# Fitting a helix and a strand to a PepSY domain-containing protein

Our starting design is a 63-residue minibinder with one helix and three strands, seated against a PepSY domain-containing protein from Burkholderiales.

Here is the target: MTLSRTSRLRALRGALPVAVATSVLTLWSAAAAAAPKIPKVSVGIEKCIPTVLAKHPGTVLQVVLKPEDGKPVWEIEVDGKDGKLWDVECSGATGKIVESEQRFKSADEPGFKEKVKVSETDATKTALAKHPGKVERVEYEVESDGTPVYEFDIEQDNGDDVRVEVDAVTGKLREAHPELLEIGRLPK

And here is the starting binder: GDADVAELLRLIAIFAARHNPANPGPIIEALEAIEEDQDDGGSIVTVIGEDDDGDVYRFILRR

Predicted structure:
């Protein structure tokens, strides 16, 4: 068991333009270990974000980089001008939209509630049985084929964070994958 | 490390410029930055930022 205590470096708060975020960078330059790398992708968010917003106009709330079938995928959540939350997958290999799915703010919201057969409590138990840890966040999603899904962000006991999907009709695990990169607004 | 922190900051700048077309280039103020080593030899870099409206943003890089 290795516990590494990382010193918190406090940047002085101030009203700074976005371009000045580099002042925080100078506070981080003490690492001696091999630097972690963002996975190489052929297509970055500079292309994927405009592509997604052309299909689903709105504001991007979050971007996650995840591997899917060994390929990089940008998962981009949009607060749509249509009043809906969209989870849109953009290929990091091709820059094309792979999938668009609707997200919901709670299990009780219309569009999700009437499709569900498995409670959030039971789905949580299933996720934690396979991936023991703490559930940091639960998300509610209807897949493009109409299937309701719970998505759990789990801080696992072994230190690895994973996103785990449970089918809200059958109660069975669908997928689990590590989160490689997350950029976005924190939920409340 | 320094190279990953620089890439994360580049991605933050792109996100800030493009996430809201109605207000391109919002101001995101960094509140804190944390780097934590993992048991498997990897690391997590987290940056917390806030915009002018008080919305809080989390930027996470894992290796």
């Amino acid at each position: 068991m290795t516990l590494s205590r990382t010193s918190r470096l406090r940047a002085l708060r101030g009203a700074l333009p976005v371009a000045v975020a580099t002042s925080v960078l100078t506070l981080w330059s003490a690492a001696a270990a091999a630097a972690p790398k963002i996975p190489k992708v052929s297509v970055g968010i500079e292309k994927c974000i405009p592509t997604v917003l052309a299909k689903h106009p709105g504001t991007v709330l979050q971007v996650v980089l995840k591997p899917e079938d060994g390929k990089p995928v940008w998962e981009i959540e949009v607060d749509g001008k249509d009043g809906k939350l969209w989870d849109v997958e953009c290929s990091g290999a091709t820059g094309k939209i792979v999938e668009s799915e609707q997200r919901f703010k709670s299990a009780d919201e219309p569009g999700f509630k009437e499709k569900v057969k498995v409670s959030e409590t039971d789905a949580t138990k299933t996720a934690l049985a396979k991936h023991p840890g703490k559930v940091e966040r639960v998300e509610y999603e209807v897949e493009s084929d109409g299937t309701p899904v719970y998505e759990f962000d789990i801080e696992q006991d072994n230190g690895d964070d994973v996103r785990v999907e449970v089918d809200a009709v059958t109660g069975k695990l669908r997928e689990a994958h590590p989160e490689l990169l997350e950029i976005g607004r924190l939920p409340k | 490390g320094d190279a990953d922190v620089a890439e994360l900051l580049r991605l933050i700048a792109i996100f800030a410029a493009r996430h809201n077309p109605a207000n391109p280039g919002p101001i995101i103020e960094a509140l804190e930055a944390i780097e934590e080593d993992q048991d498997d030899g990897g690391s997590i870099v987290t940056v917390i930022g806030e915009d002018d409206d008080g919305d809080v943003y989390r930027f996470i890089l894992r290796r």

The binder's helix lays L11, I14 and F15 on a hydrophobic surface that includes target I45, V60 and I183. Its third strand pairs with the target's backbone at L180, E182, G184 and L186. Every structure and binding effect we discuss is computed, and none of these binders has been made or assayed.

Mutations always refer to the binder, and each round is compared with the parent, the best design so far.

## The paired strand and the rim

We begin with R58V. Binder R58 sits in the third strand, hydrogen-bonding through its backbone to target G184. It forms a salt bridge with target E182, rests on L186 and lies near the like-charged R137. The mutation is predicted to weaken binding, and no reliable pose emerges. Valine generally suits strands, so the trouble may be the loss of arginine's reach or charge.

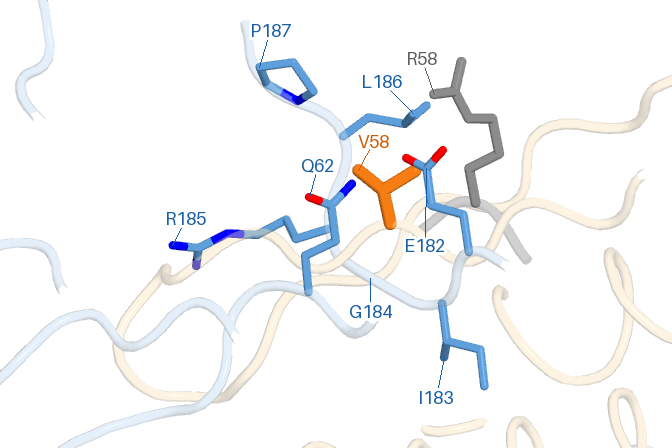
R58V overlaid on the parent's pose near target E182, G184 and L186, with the old side chain gray, the new one orange and target residues blue. Only one of the repeated predictions is pictured each time, with dashes for its possible hydrogen bonds; the text goes by what most predictions agree on, which may be fewer bonds.

Next is D4L, near the start of the helix, where the aspartate leans on target K37. Computed binding stays about level, so we keep the parent. The binder shifts and the leucine finds no lasting partner, suggesting that the aspartate's contact contributes little.

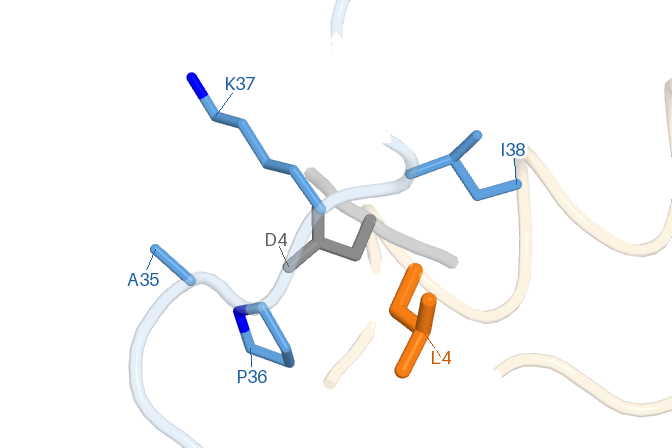
D4L beside target A35, P36, K37 and I38.

D40H changes a loop aspartate that lies close to another negative charge, target D160. Computed binding goes down. We might expect relief from repulsion to help, but the variant cannot be placed with confidence, and the contacts leave the loss unexplained.

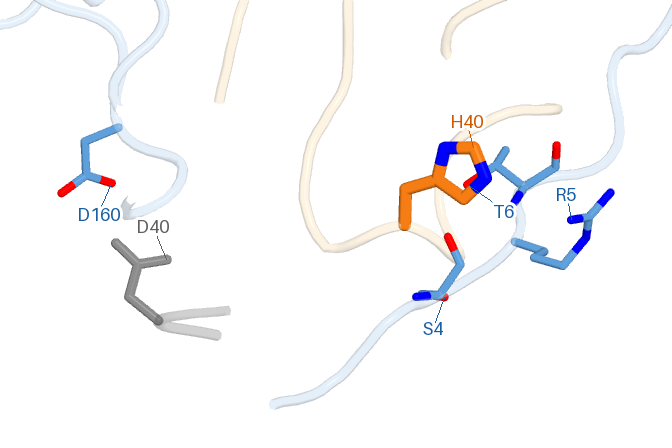
D40H overlaid on the parent's pose near target R5, T6 and D160.

A30L enlarges a first-strand residue that has no stable contact with the target. Predicted binding is essentially unchanged, and the parent stays. The pose adjusts, taking binder R58 away from target R137, but the leucine is no more engaged than the alanine.

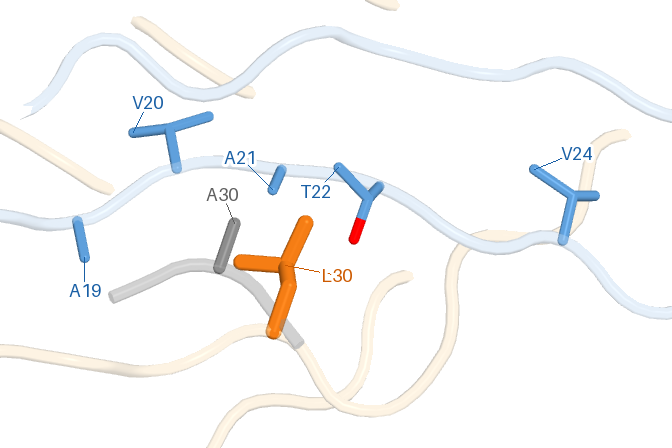
A30L with target A19, V20, A21 and T22.

Now consider I28W+E36R+R58G. In the first strand, I28 has no regular partner and E36 grazes target T6, while R58 meets target E182, G184 and L186. The combination is predicted to impair binding, and its pose is uncertain. Flexible glycine could loosen the paired strand, and both replacements of R58 remove a long, charged side chain, but we cannot assign the loss to one of these mutations.

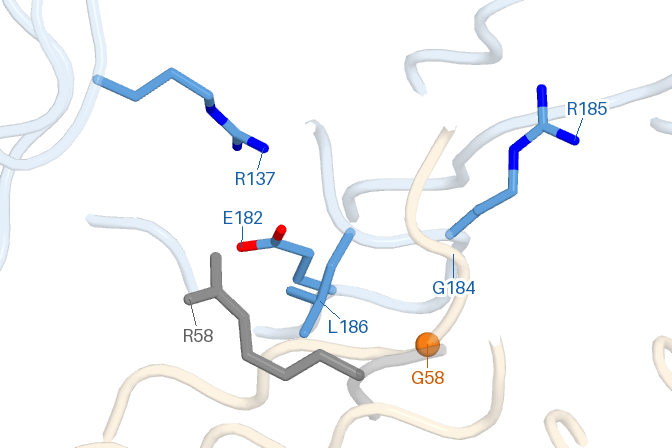
R58G overlaid on the parent's pose near target R137, E182 and L186.

## The outer strands

E29K reverses the charge of a first-strand residue resting against target R13. Computed binding hardly moves, and we retain the glutamate. The lysine has no settled contact; in the shifted pose, binder L61 gains target P36 while binder L11 loses target L181. The contact with target R13 appears dispensable.

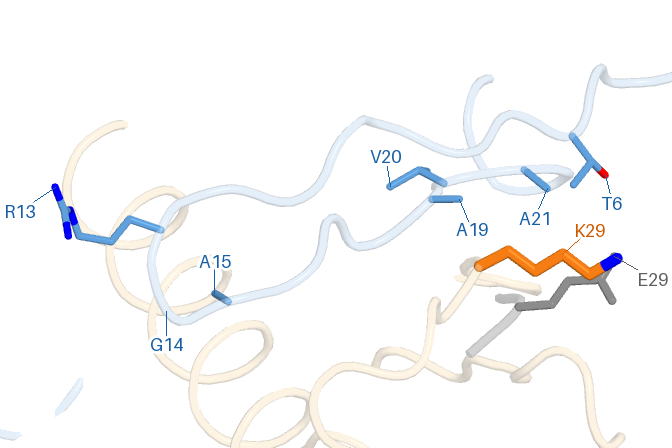
E29K with target R13, G14 and A15 among the surrounding residues.

In the second strand, S43W replaces a serine that makes no consistent target contact. This is predicted to weaken binding. With no trustworthy pose to inspect, we can only suppose that the bulky ring disturbs the binder's fold or its approach.

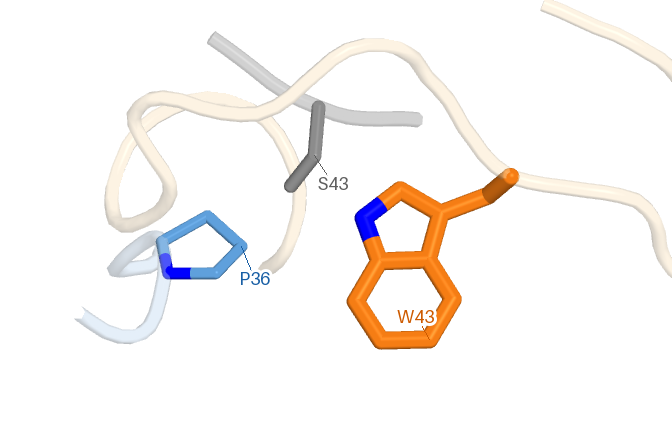
S43W overlaid on the parent's pose near target P36.

L31W puts the same ring in the first strand, at another position without a steady partner. The predicted effect on binding is negligible, so the parent stands. The tryptophan stays unengaged. Binder R58 moves away from target R137, and binder R62 loses its packing against target L180, changes that may offset each other.

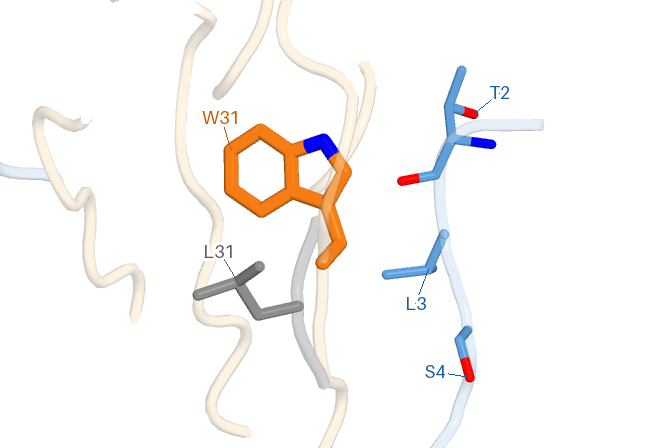
L31W near target T2, L3 and S4, with the parent overlaid on the variant's pose.

## The helix and its surroundings

R18Y+G25N+A30L spans helix, loop and first strand. Binder R18 touches target E46 and P50 and hydrogen-bonds to the E46 backbone. Binder G25 brushes target V18, and A30 has no regular partner. Together the mutations are predicted to improve binding, and all three enter the new parent.

Y18 now lies against target I49, P50, L53 and V60, while N25 and L30 make no lasting contact. As the binder resettles, its L8 and I12 reach target I183, and its R10 forms a salt bridge with target E46. Some contacts go, including the backbone hydrogen bond from binder H19 to target V60. An aromatic ring covering a hydrophobic patch is a plausible explanation, especially as A30L alone does little, but no variant isolates the tyrosine.

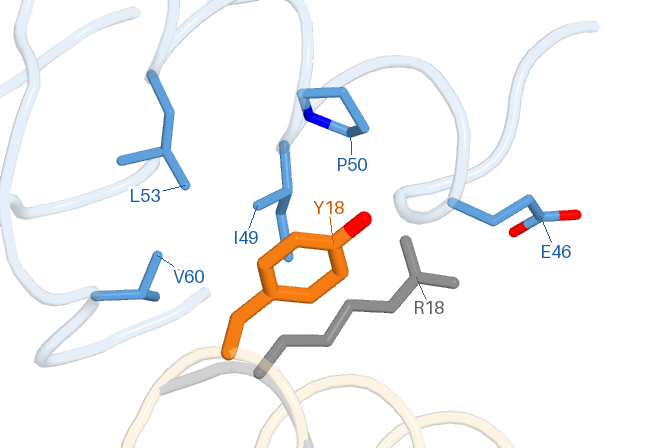
R18Y among target I49, P50, L53 and V60, with the earlier binder overlaid on the variant's pose.

D51E lengthens a second-strand side chain with no stable target contact. Computed binding holds steady, and the mutation is left behind. Binder R58 gains packing against target E182, but the new glutamate finds no partner, which probably explains the indifference.

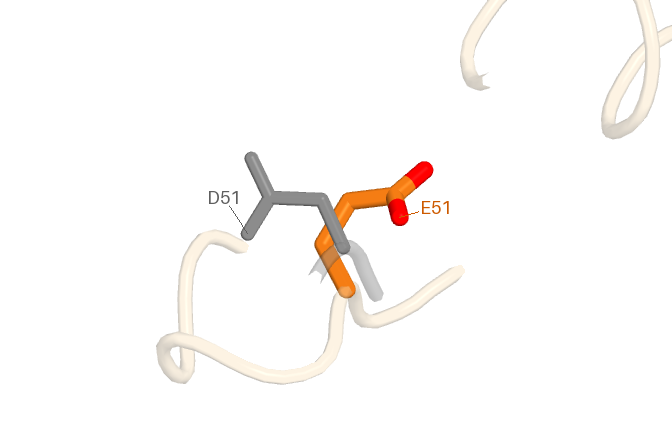
D51E, with no target residue near enough to draw.

In E7D+N25M+E32Q, the helix residue E7 rests on target I38, while N25 and E32 have no dependable contacts in this parent. The set is predicted to impair binding. The pose shifts, and none of the new residues holds on to the target. Aspartate may be too short to reach target I38, though the other mutations could contribute.

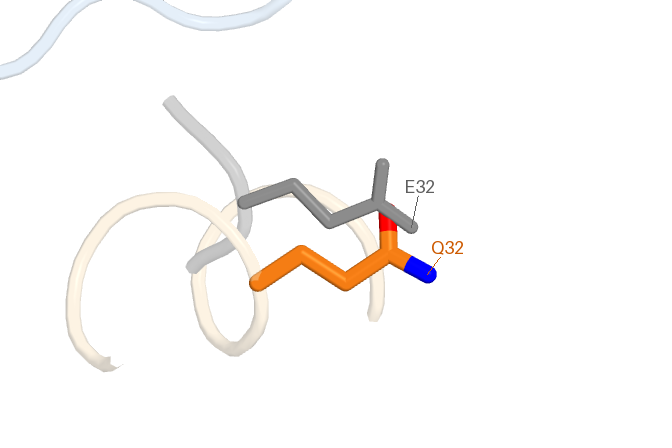
E32Q, with the parent overlaid on the variant's pose and no target residue within drawing range.

With D4E we return to the start of the helix, where the aspartate now only skims target K37 and I38. Computed binding goes up sharply, and this becomes the parent. The glutamate itself makes just glancing contact with target A35, P36 and I38. Elsewhere, binder F15 gains target Q62 and V63, and binder I48 gains target L186, while binder L8 and L11 give up some packing. The extra methylene may act by reseating the binder, since its local contacts hardly explain so large an effect.

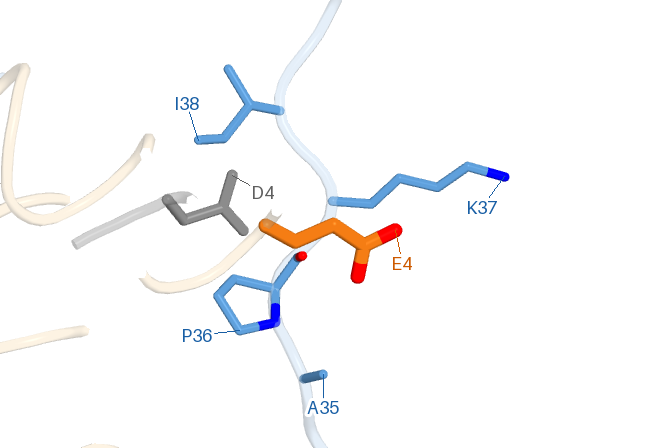
D4E beside target A35, P36, K37 and I38.

E4L+I28L+E32H changes that lightly touching glutamate along with two first-strand residues: I28, which has no regular partner, and E32, which grazes target T6. This is predicted to weaken binding greatly. None of the replacements makes a lasting contact, and binder I48 and F59 lose target L186 and L181, respectively. Since leucine and aspartate at position 4 perform alike earlier, E4L may simply surrender glutamate's advantage, although this round cannot separate the three mutations.

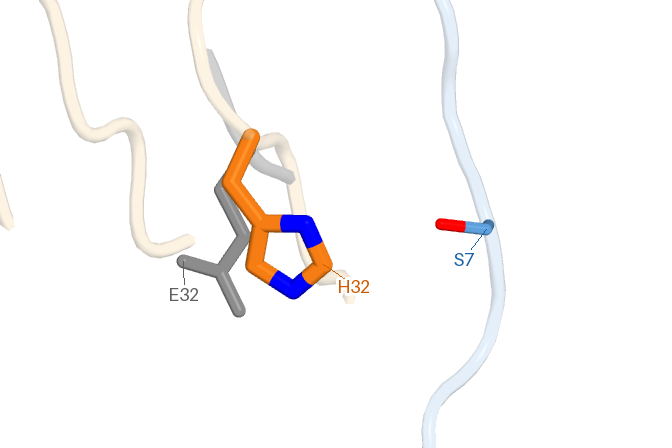
E32H near target S7, with the parent overlaid on the variant's pose.

A6E+E29K+I44T reaches across the helix and the first two strands. Binder A6 brushes target T22, binder E29 skims target R10, A11 and R13, and I44 has no steady contact. Predicted binding is about the same, so we keep the parent. The new side chains stay unengaged, though binder A33 and E35 form backbone hydrogen bonds with target L12 and R10. Extra pairing with this loop apparently brings little net benefit.

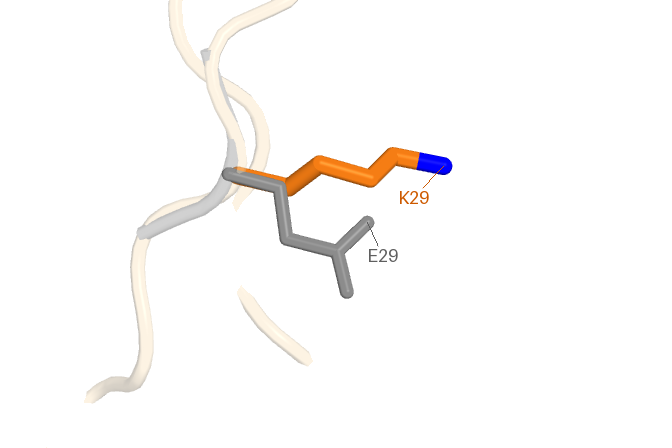
E29K, with the parent overlaid on the variant's pose and no target residue close enough to show.

## The aromatic side chains of the paired strand

Y57M replaces a third-strand tyrosine that lies against target R185. Computed binding goes down steeply. Methionine only grazes target G184, R185 and L186, and binder F15, I48 and F59 all lose contacts as the pose moves. A flat ring can stack against arginine, and a flexible methionine probably cannot offer the same support.

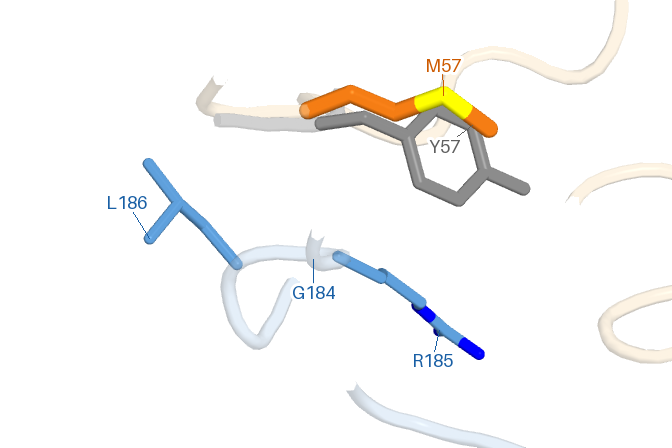
Y57M near target G184, R185 and L186, with the parent overlaid on the variant's pose.

Along the same strand, F59I replaces a phenylalanine touching target L181 and I183. The mutation is predicted to strengthen binding, and we carry it forward. Isoleucine keeps both partners in an adjusted pose. Its branched shape favors strands and may fit more neatly, though the contacts alone do not tell us why it helps.

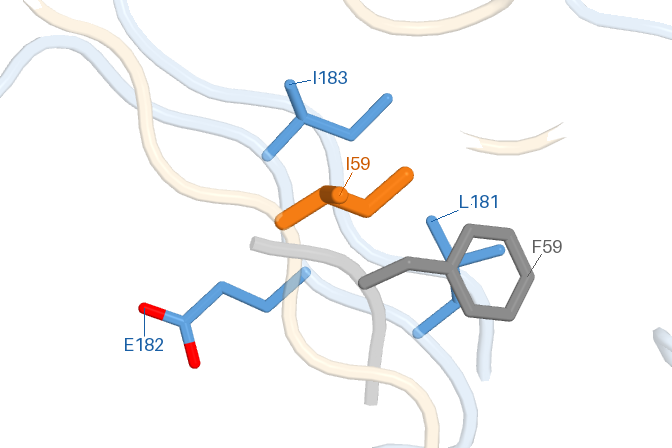
F59I against target L181, E182 and I183.

## The whole interface

The best design overall carries D4E+R18Y+G25N+A30L+F59I. Its modelled interface is confident, and its computed binding is far better than that of the start.

Its sequence is: GDAEVAELLRLIAIFAAYHNPANPNPIIELLEAIEEDQDDGGSIVTVIGEDDDGDVYRIILRR

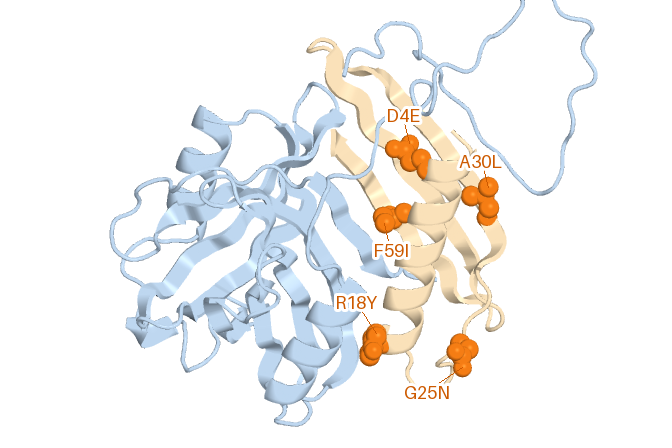
The final complex, with the target pale blue, the binder pale orange and side chains that differ from the start as orange spheres.

So what does this target want? The predictions favor a helix with a hydrophobic face: binder L11 and I14 on target I45, and binder F15 against target V60, V63 and I183. They favor glutamate over aspartate at binder position 4. With less certainty, because the evidence comes from combined mutations, they support a tyrosine at 18 over target I49, P50 and L53, and a glutamate at 7 reaching target I38.

They also favor a strand paired with target L180 through L186, carrying tyrosine at 57 against target R185, arginine at 58 against target L186, and isoleucine at 59 against target L181 and I183.

The predictions argue against methionine at binder position 57, small side chains at 58, histidine at 40 and tryptophan at 43. Binder positions 29, 30, 31 and 51 tolerate the substitutions tried, which suggests that the helix and the paired strand carry most of the interface.